Researcher: The target is a putative endonuclease from Bacteroidota: MKTLGTHNYYVYILTNKTKTVLYTGVNNDLKNRLYWHKNPEAVEKSFTSRYKCFYLIYFEHFGDIETAINREKQIKGWTRQKKENLIKEFNPDWKFLNEEIE

The starting nanobody, numbered sequentially along its chain, is: QVQLQESGGGLVQAGGSLRLSCAASGRTARIISMGWYRQAPGKEREFVATITFGRYPEYADSVKGRFTISRDNAKNTVYLQMNSLKPEDTAVYYCAAEQPLRIVVLGLTIEEYTYWGQGTQVTVSS

Predicted complex (target, then binder):
Amino acid sequence: MKTLGTHNYYVYILTNKTKTVLYTGVNNDLKNRLYWHKNPEAVEKSFTSRYKCFYLIYFEHFGDIETAINREKQIKGWTRQKKENLIKEFNPDWKFLNEEIE
Amino acid sequence: QVQLQESGGGLVQAGGSLRLSCAASGRTARIISMGWYRQAPGKEREFVATITFGRYPEYADSVKGRFTISRDNAKNTVYLQMNSLKPEDTAVYYCAAEQPLRIVVLGLTIEEYTYWGQGTQVTVSS
């Protein structure tokens, strides 16, 4: 859609296995426009390694990097309750989306 | 798999307002973005506005301050309130929705599919 160019940016929320820690991040890596192909690139931060936040539970997609960074900052400033409300609306069972196949 | 149905287009005088709606049906789970594009005769389709599942909007510069996008996640419906319409806003307006199909476990890679509606004509007369 607006990502028909060469840039895809995601703002995401990760959690640990027990769903007790939340981490908000943004993926600034340049990605090819692949609607039906994978591109296995991942970047881990030391926070996510320390707190075992490896499980994706929410994300948003942007074509514009400034918009994505601003949104990530906004979400990082939310209370845990506000983040949980959004997650519950989008992913009520808190499924680990990076473990879904097909 | 997802069908999009636009409504609300029509003929309006310059300075007037219209409200477009687009309802998604079919396999609508996890539609992450919905939005609007438009195409005038002889021109390429251009971005107008999108809104995330979390209701964060993005607008083309040409419509900022005049158009407002919103969505009702329970109804899988996106709205475009178009105010202060100009003759240059005349176009077929297409609804678009983005849905992730697959997420690769080892890499944070998301495959997305974009669905398009059939379009609704907006004509702004002077």

Modeller: All structures and effects on binding here are plausible computed estimates, not measurements.

Researcher: In the first round, the binder's CDR2 takes Y56->E. The tyrosine rests against the target's F62, T67, R71 and Q74. Is the replacement tolerated without loss of affinity?

Modeller: No, predicted affinity falls sharply, and no reliable bound arrangement emerges. Glutamate could in principle pair with the target's R71, but it probably cannot replace the ring's broad packing surface.

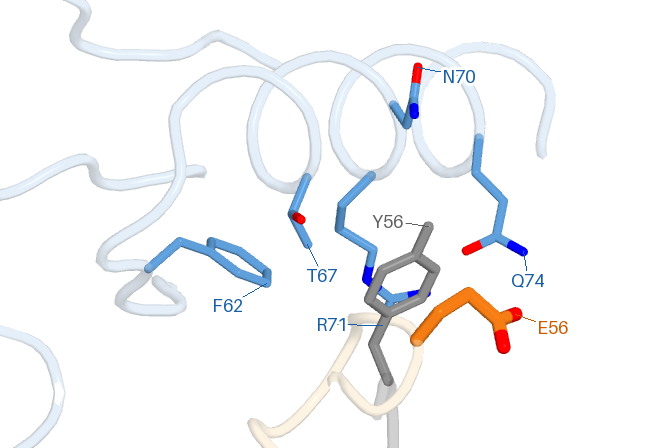
Y56->E overlaid on the earlier pose, with the old side chain gray, the new one orange, and target F62, T67, N70, R71 and Q74 blue. In every panel, a dashed line is a polar contact in that particular model; the discussion ignores those that don't recur across predictions.

Researcher: How does Y56->W, against the same patch, compare with the starting design?

Modeller: It probably underperforms by a wide margin, again with no dependable pose. Aromatic character alone seems insufficient: both results suggest a site suited to tyrosine's size and shape.

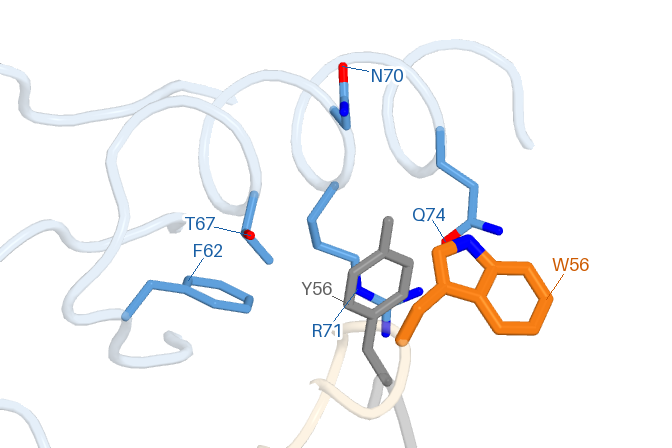
Y56->W overlaid on the earlier pose, beside target F62, T67, R71 and Q74.

Researcher: The binder's Y113, in CDR3, has no lasting contact with the target. Does Y113->K enhance binding?

Modeller: Yes, it enhances predicted binding, and this becomes the current lead. The lysine has no regular partner either, although the binder's F53 gains contact with target L86. Any benefit seems indirect.

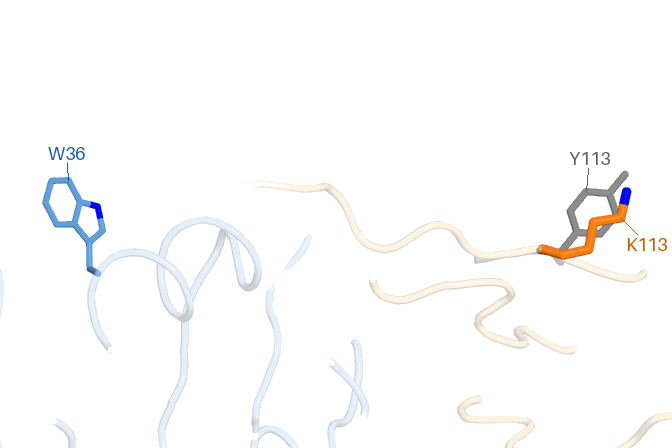
Y113->K, with target W36.

Researcher: P57 in the binder's CDR2 also lacks a consistent target contact. Does P57->Q strengthen binding?

Modeller: No, modelled binding gets far weaker, and the binder's placement becomes uncertain. Proline restricts the backbone, so it may hold neighbouring Y56 in position.

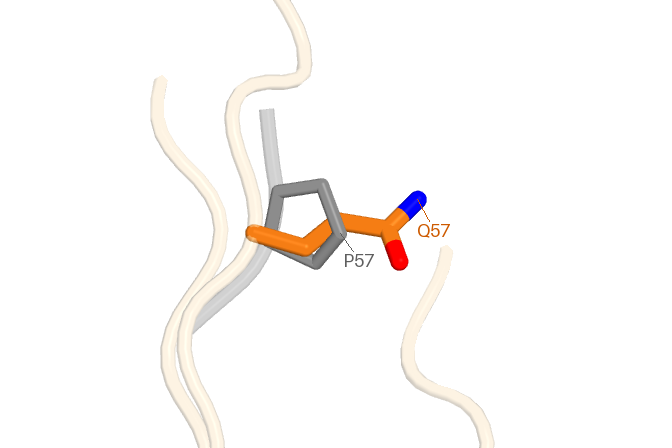
P57->Q overlaid on the earlier pose, with no target residue close enough to draw.

Researcher: T109 in CDR3 just grazes the target's K31. Would the binder bind better or worse after T109->R?

Modeller: Neither, it is expected to be similar, so threonine stays. The arginine lies near the target's R33, another positive charge, at no apparent net cost.

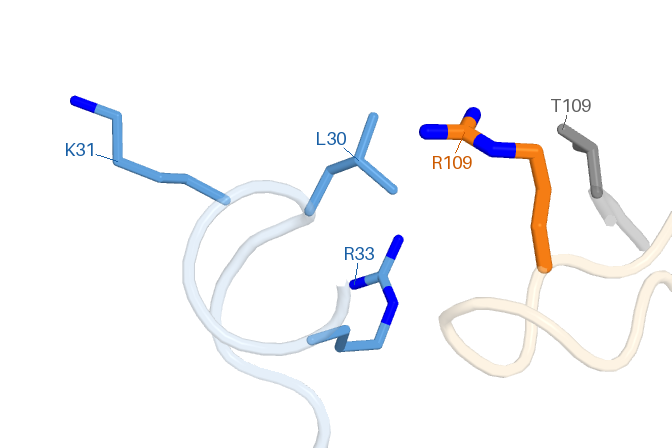
T109->R, with target L30, K31 and R33.

Researcher: The binder's I103, also in CDR3, nestles against target L56, F59, L97, N98 and I101. Is I103->P an upgrade or a downgrade?

Modeller: A predicted downgrade. Proline keeps only a glancing contact with target L97. It probably leaves this largely hydrophobic patch uncovered, and may also bend the loop.

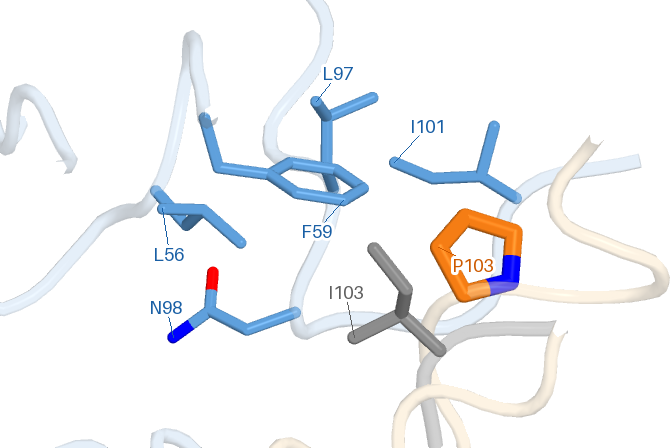
I103->P, with target L56, F59, L97, N98 and I101.

Researcher: The backbone of V105 in CDR3 hydrogen-bonds to the backbone of target N98. Is V105->K tolerated?

Modeller: Yes, with computed affinity about unchanged, and the current lead stays. Lysine only brushes target E102, while the binder's E112 gains packing against target Y10. The backbone bond seems dispensable, or its loss is offset.

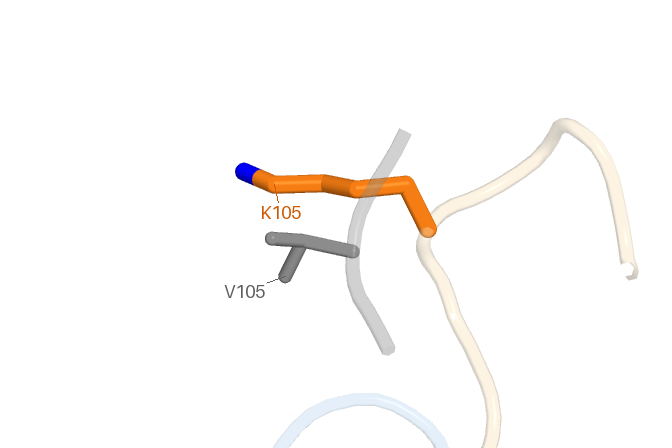
V105->K, with the old binder overlaid on the new pose and no target residue close enough to draw.

Researcher: T52 in CDR2 hydrogen-bonds to the target's E60 and sits against both it and F62. Evaluate T52->K against the current lead.

Modeller: It probably underperforms badly, with no convincing bound pose. Despite the acidic partner, a long lysine likely fits poorly where a compact threonine supplies both a hydroxyl and close packing.

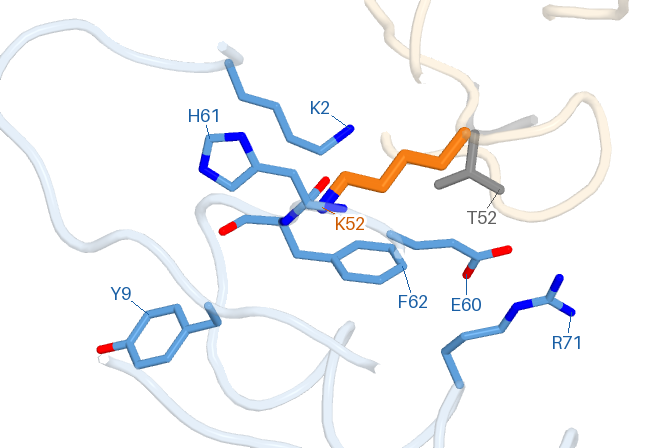
T52->K overlaid on the earlier pose, with target residues including E60, H61 and F62.

Researcher: Nearby, the binder's G54 makes backbone hydrogen bonds to target Y58 and R71. Does G54->K enhance binding?

Modeller: No, it greatly reduces predicted binding, and the complex cannot be placed reliably. The backbone approaches so closely that there may be no room for a long side chain, especially a positive one near target R71.

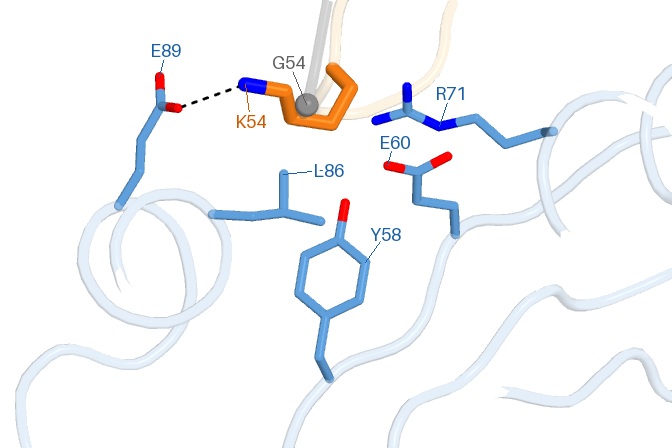
G54->K, with target Y58, E60, R71, L86 and E89.

Researcher: L106 in CDR3 leans on the target's Y35 and K38. Does L106->M strengthen binding?

Modeller: No, modelled binding stays about the same, and leucine is retained. Methionine finds no stable partner, and the binder's F53 loses contact with target L86. Neither set of contacts appears essential.

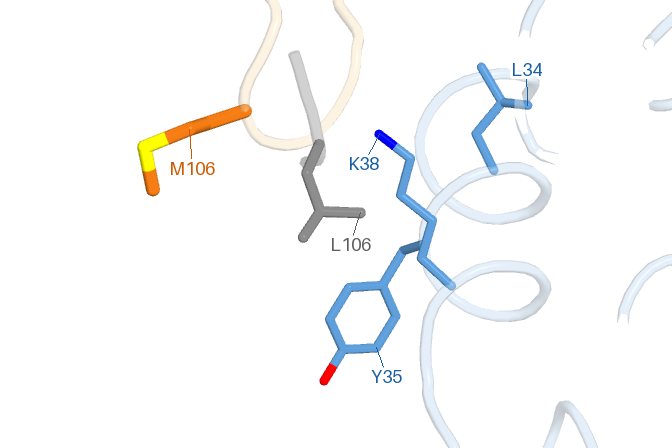
L106->M, with target L34, Y35 and K38.

Researcher: R102 in CDR3 only skims the target's I101. Would binding be better or worse after R102->Y?

Modeller: Worse, according to the prediction. Tyrosine settles against target E100, and the binder's F53 loses target L86, though that loss is harmless in the previous round. Perhaps a positive charge better suits the target's acidic tail.

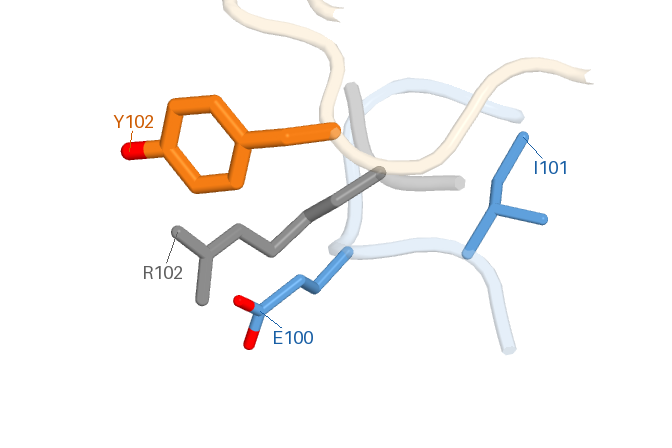
R102->Y, with target E100 and I101.

Researcher: Back at the binder's T109, with its faint contact to target K31, is T109->G an upgrade or a downgrade?

Modeller: Neither; it is a predicted sideways move and is not kept. Glycine still grazes target K31. With arginine also tolerated, the side chain here seems to matter little.

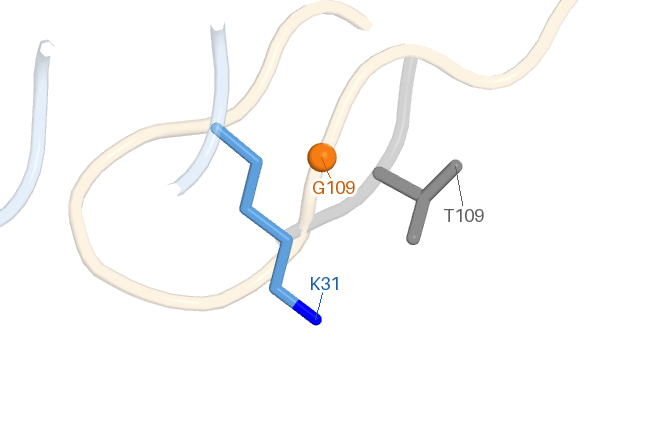
T109->G, with target K31.

Researcher: E98 in CDR3 hydrogen-bonds to the target's M1 backbone and to H61, and also lies against that histidine. Is E98->A tolerated without loss of affinity?

Modeller: Yes, and predicted affinity even improves, so it joins K113 in the current lead. Alanine makes no persistent target contact, but the binder's E112 now packs against target H61. Two glutamates near one histidine may repel each other, or cost more to strip of water than their hydrogen bonds repay.

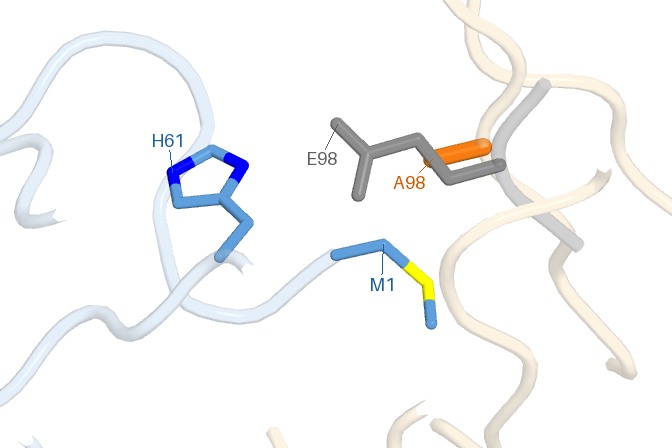
E98->A, with target M1 and H61.

Researcher: In this lead, the binder's R102 rests against the target's E102. How does R102->K compare?

Modeller: It probably matches the current lead, which keeps arginine. Lysine touches target E102 only lightly, and the binder's E58 loses its packing with target T67. Taken with the tyrosine result, this fits a preference for positive charge here.

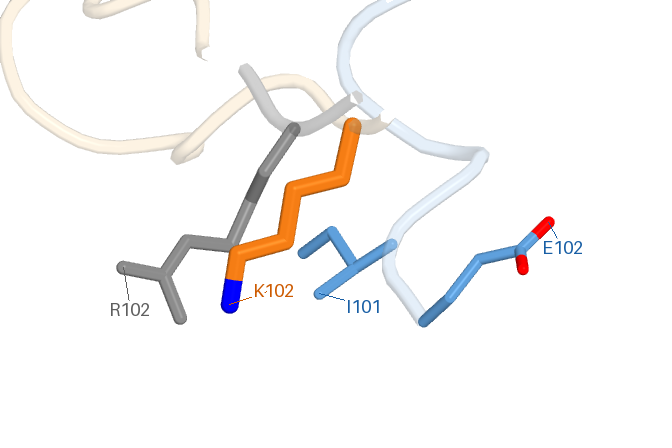
R102->K, with target I101 and E102.

Researcher: E112 in CDR3 both hydrogen-bonds to and presses against target H61. Does E112->L enhance binding?

Modeller: Yes, computed binding improves, and the replacement is carried forward. Leucine gives up the hydrogen bond but lies against both Y10 and H61 of the target. Those rings probably suit a nonpolar neighbour better than a charged one.

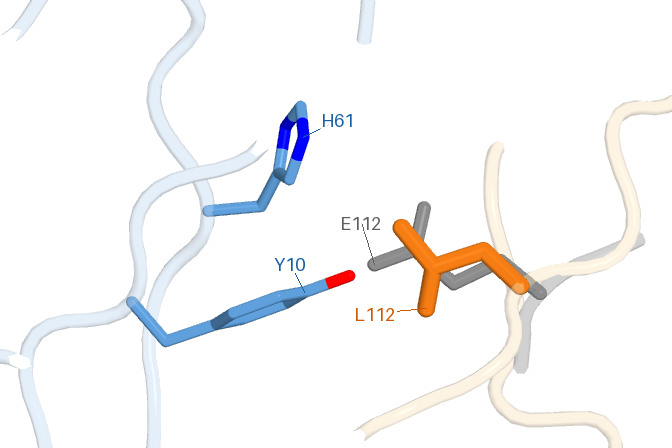
E112->L, with target Y10 and H61.

Researcher: The binder's K113 still has no regular target partner. Does going back with K113->Y strengthen binding?

Modeller: No, predicted binding stays about the same, so lysine remains. Tyrosine has no firm contact either, though R30 in the binder's CDR1 gains a hydrogen bond to the target's F90 backbone. Lysine's earlier advantage may depend on the surrounding sequence, perhaps on the binder's two former glutamates at 98 and 112.

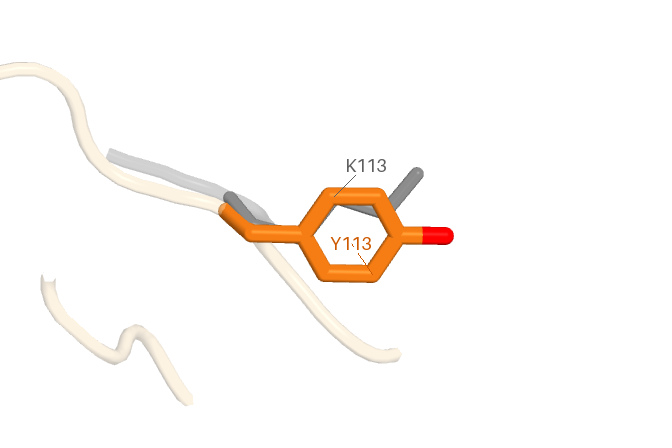
K113->Y, with no target residue close enough to draw.

Researcher: E58 in CDR2 hydrogen-bonds to the backbone of target G63 and D64, while sitting near the negative charge of that aspartate. Would binding be better or worse after E58->H?

Modeller: Worse, as modelled. Histidine instead hydrogen-bonds to and rests on target T67. The bonds to the target's backbone apparently outweigh both this new contact and relief from charge repulsion.

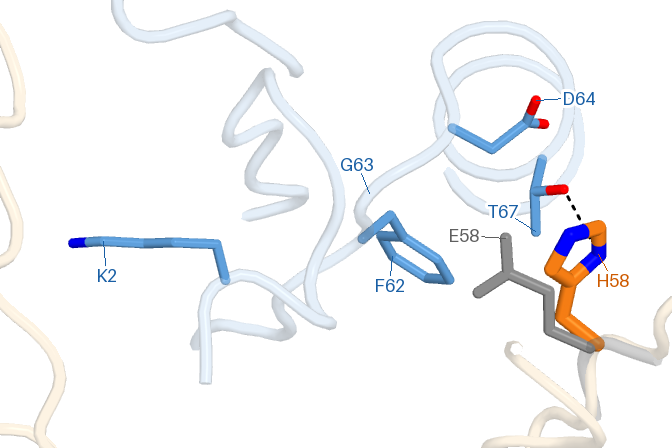
E58->H, with target residues including G63, D64 and T67.

Researcher: F53 in CDR2 lies across the target's helical residues E89 and F90. Is F53->V an upgrade or a downgrade?

Modeller: A downgrade is predicted. Valine keeps contact with target F90 and picks up Y58, but loses E89. The smaller, branched side chain probably covers the helix less well than a flat ring.

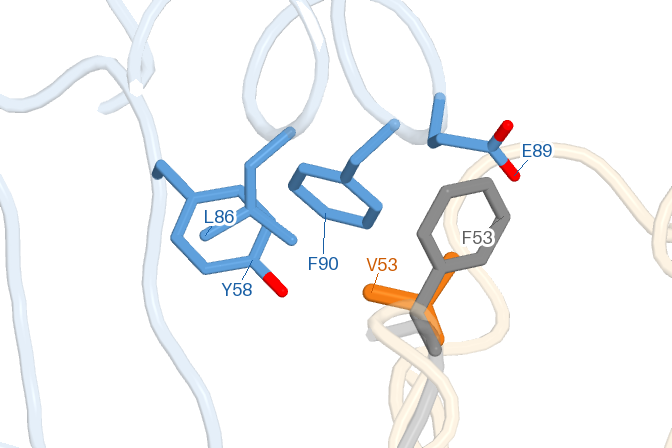
F53->V, with target Y58, L86, E89 and F90.

Researcher: The binder's V105 now sits against target N98. Is V105->L tolerated?

Modeller: Yes, with expected affinity about unchanged, so valine stays. Leucine reaches target F54 as well as N98, without evident benefit. As with lysine, the position seems permissive.

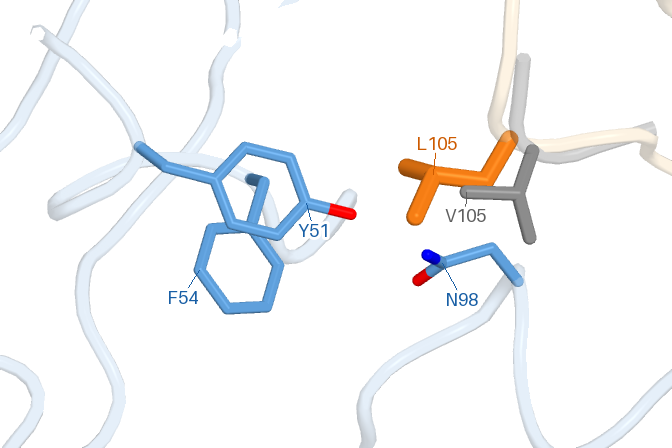
V105->L, with target Y51, F54 and N98.

Researcher: Which design is best overall?

Modeller: The one carrying E98->A, E112->L and Y113->K. It is predicted to bind far better than the start, with moderate confidence in its interface.

Its sequence is: QVQLQESGGGLVQAGGSLRLSCAASGRTARIISMGWYRQAPGKEREFVATITFGRYPEYADSVKGRFTISRDNAKNTVYLQMNSLKPEDTAVYYCAAAQPLRIVVLGLTIELKTYWGQGTQVTVSS

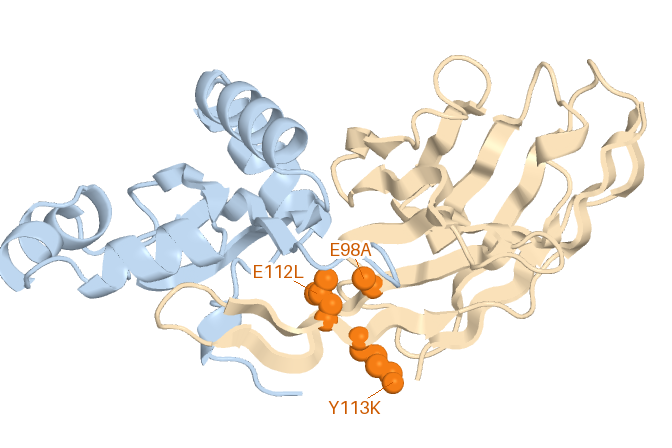
The whole final complex, with the target pale blue, the binder pale orange, and side chains differing from the start as orange spheres.

Researcher: What does this target want from a binder?

Modeller: The predictions favor a closely fitted CDR2. That means compact, hydrogen-bonding T52 at target E60, aromatic F53 on target E89 and F90, and tiny G54 against target Y58. It continues with Y56 across target F62, T67, R71 and Q74, P57 as a likely brace, and E58 bonding to the target's G63 and D64 backbone.

In CDR3, they favor hydrophobic I103 on the patch around target F59 and L97, nonpolar L112 on target Y10 and H61, a small neutral residue at binder position 98, and a positive one at 102. Binder positions 105, 106 and 109 accept the replacements tried, and 113 takes lysine or tyrosine once A98 and L112 are present.

On the binder, the predictions argue against glutamate at 98 or 112, proline at 103, tyrosine at 102, valine at 53 and histidine at 58. They argue most strongly against forcing lysine into 52 or 54, or disturbing Y56 and P57.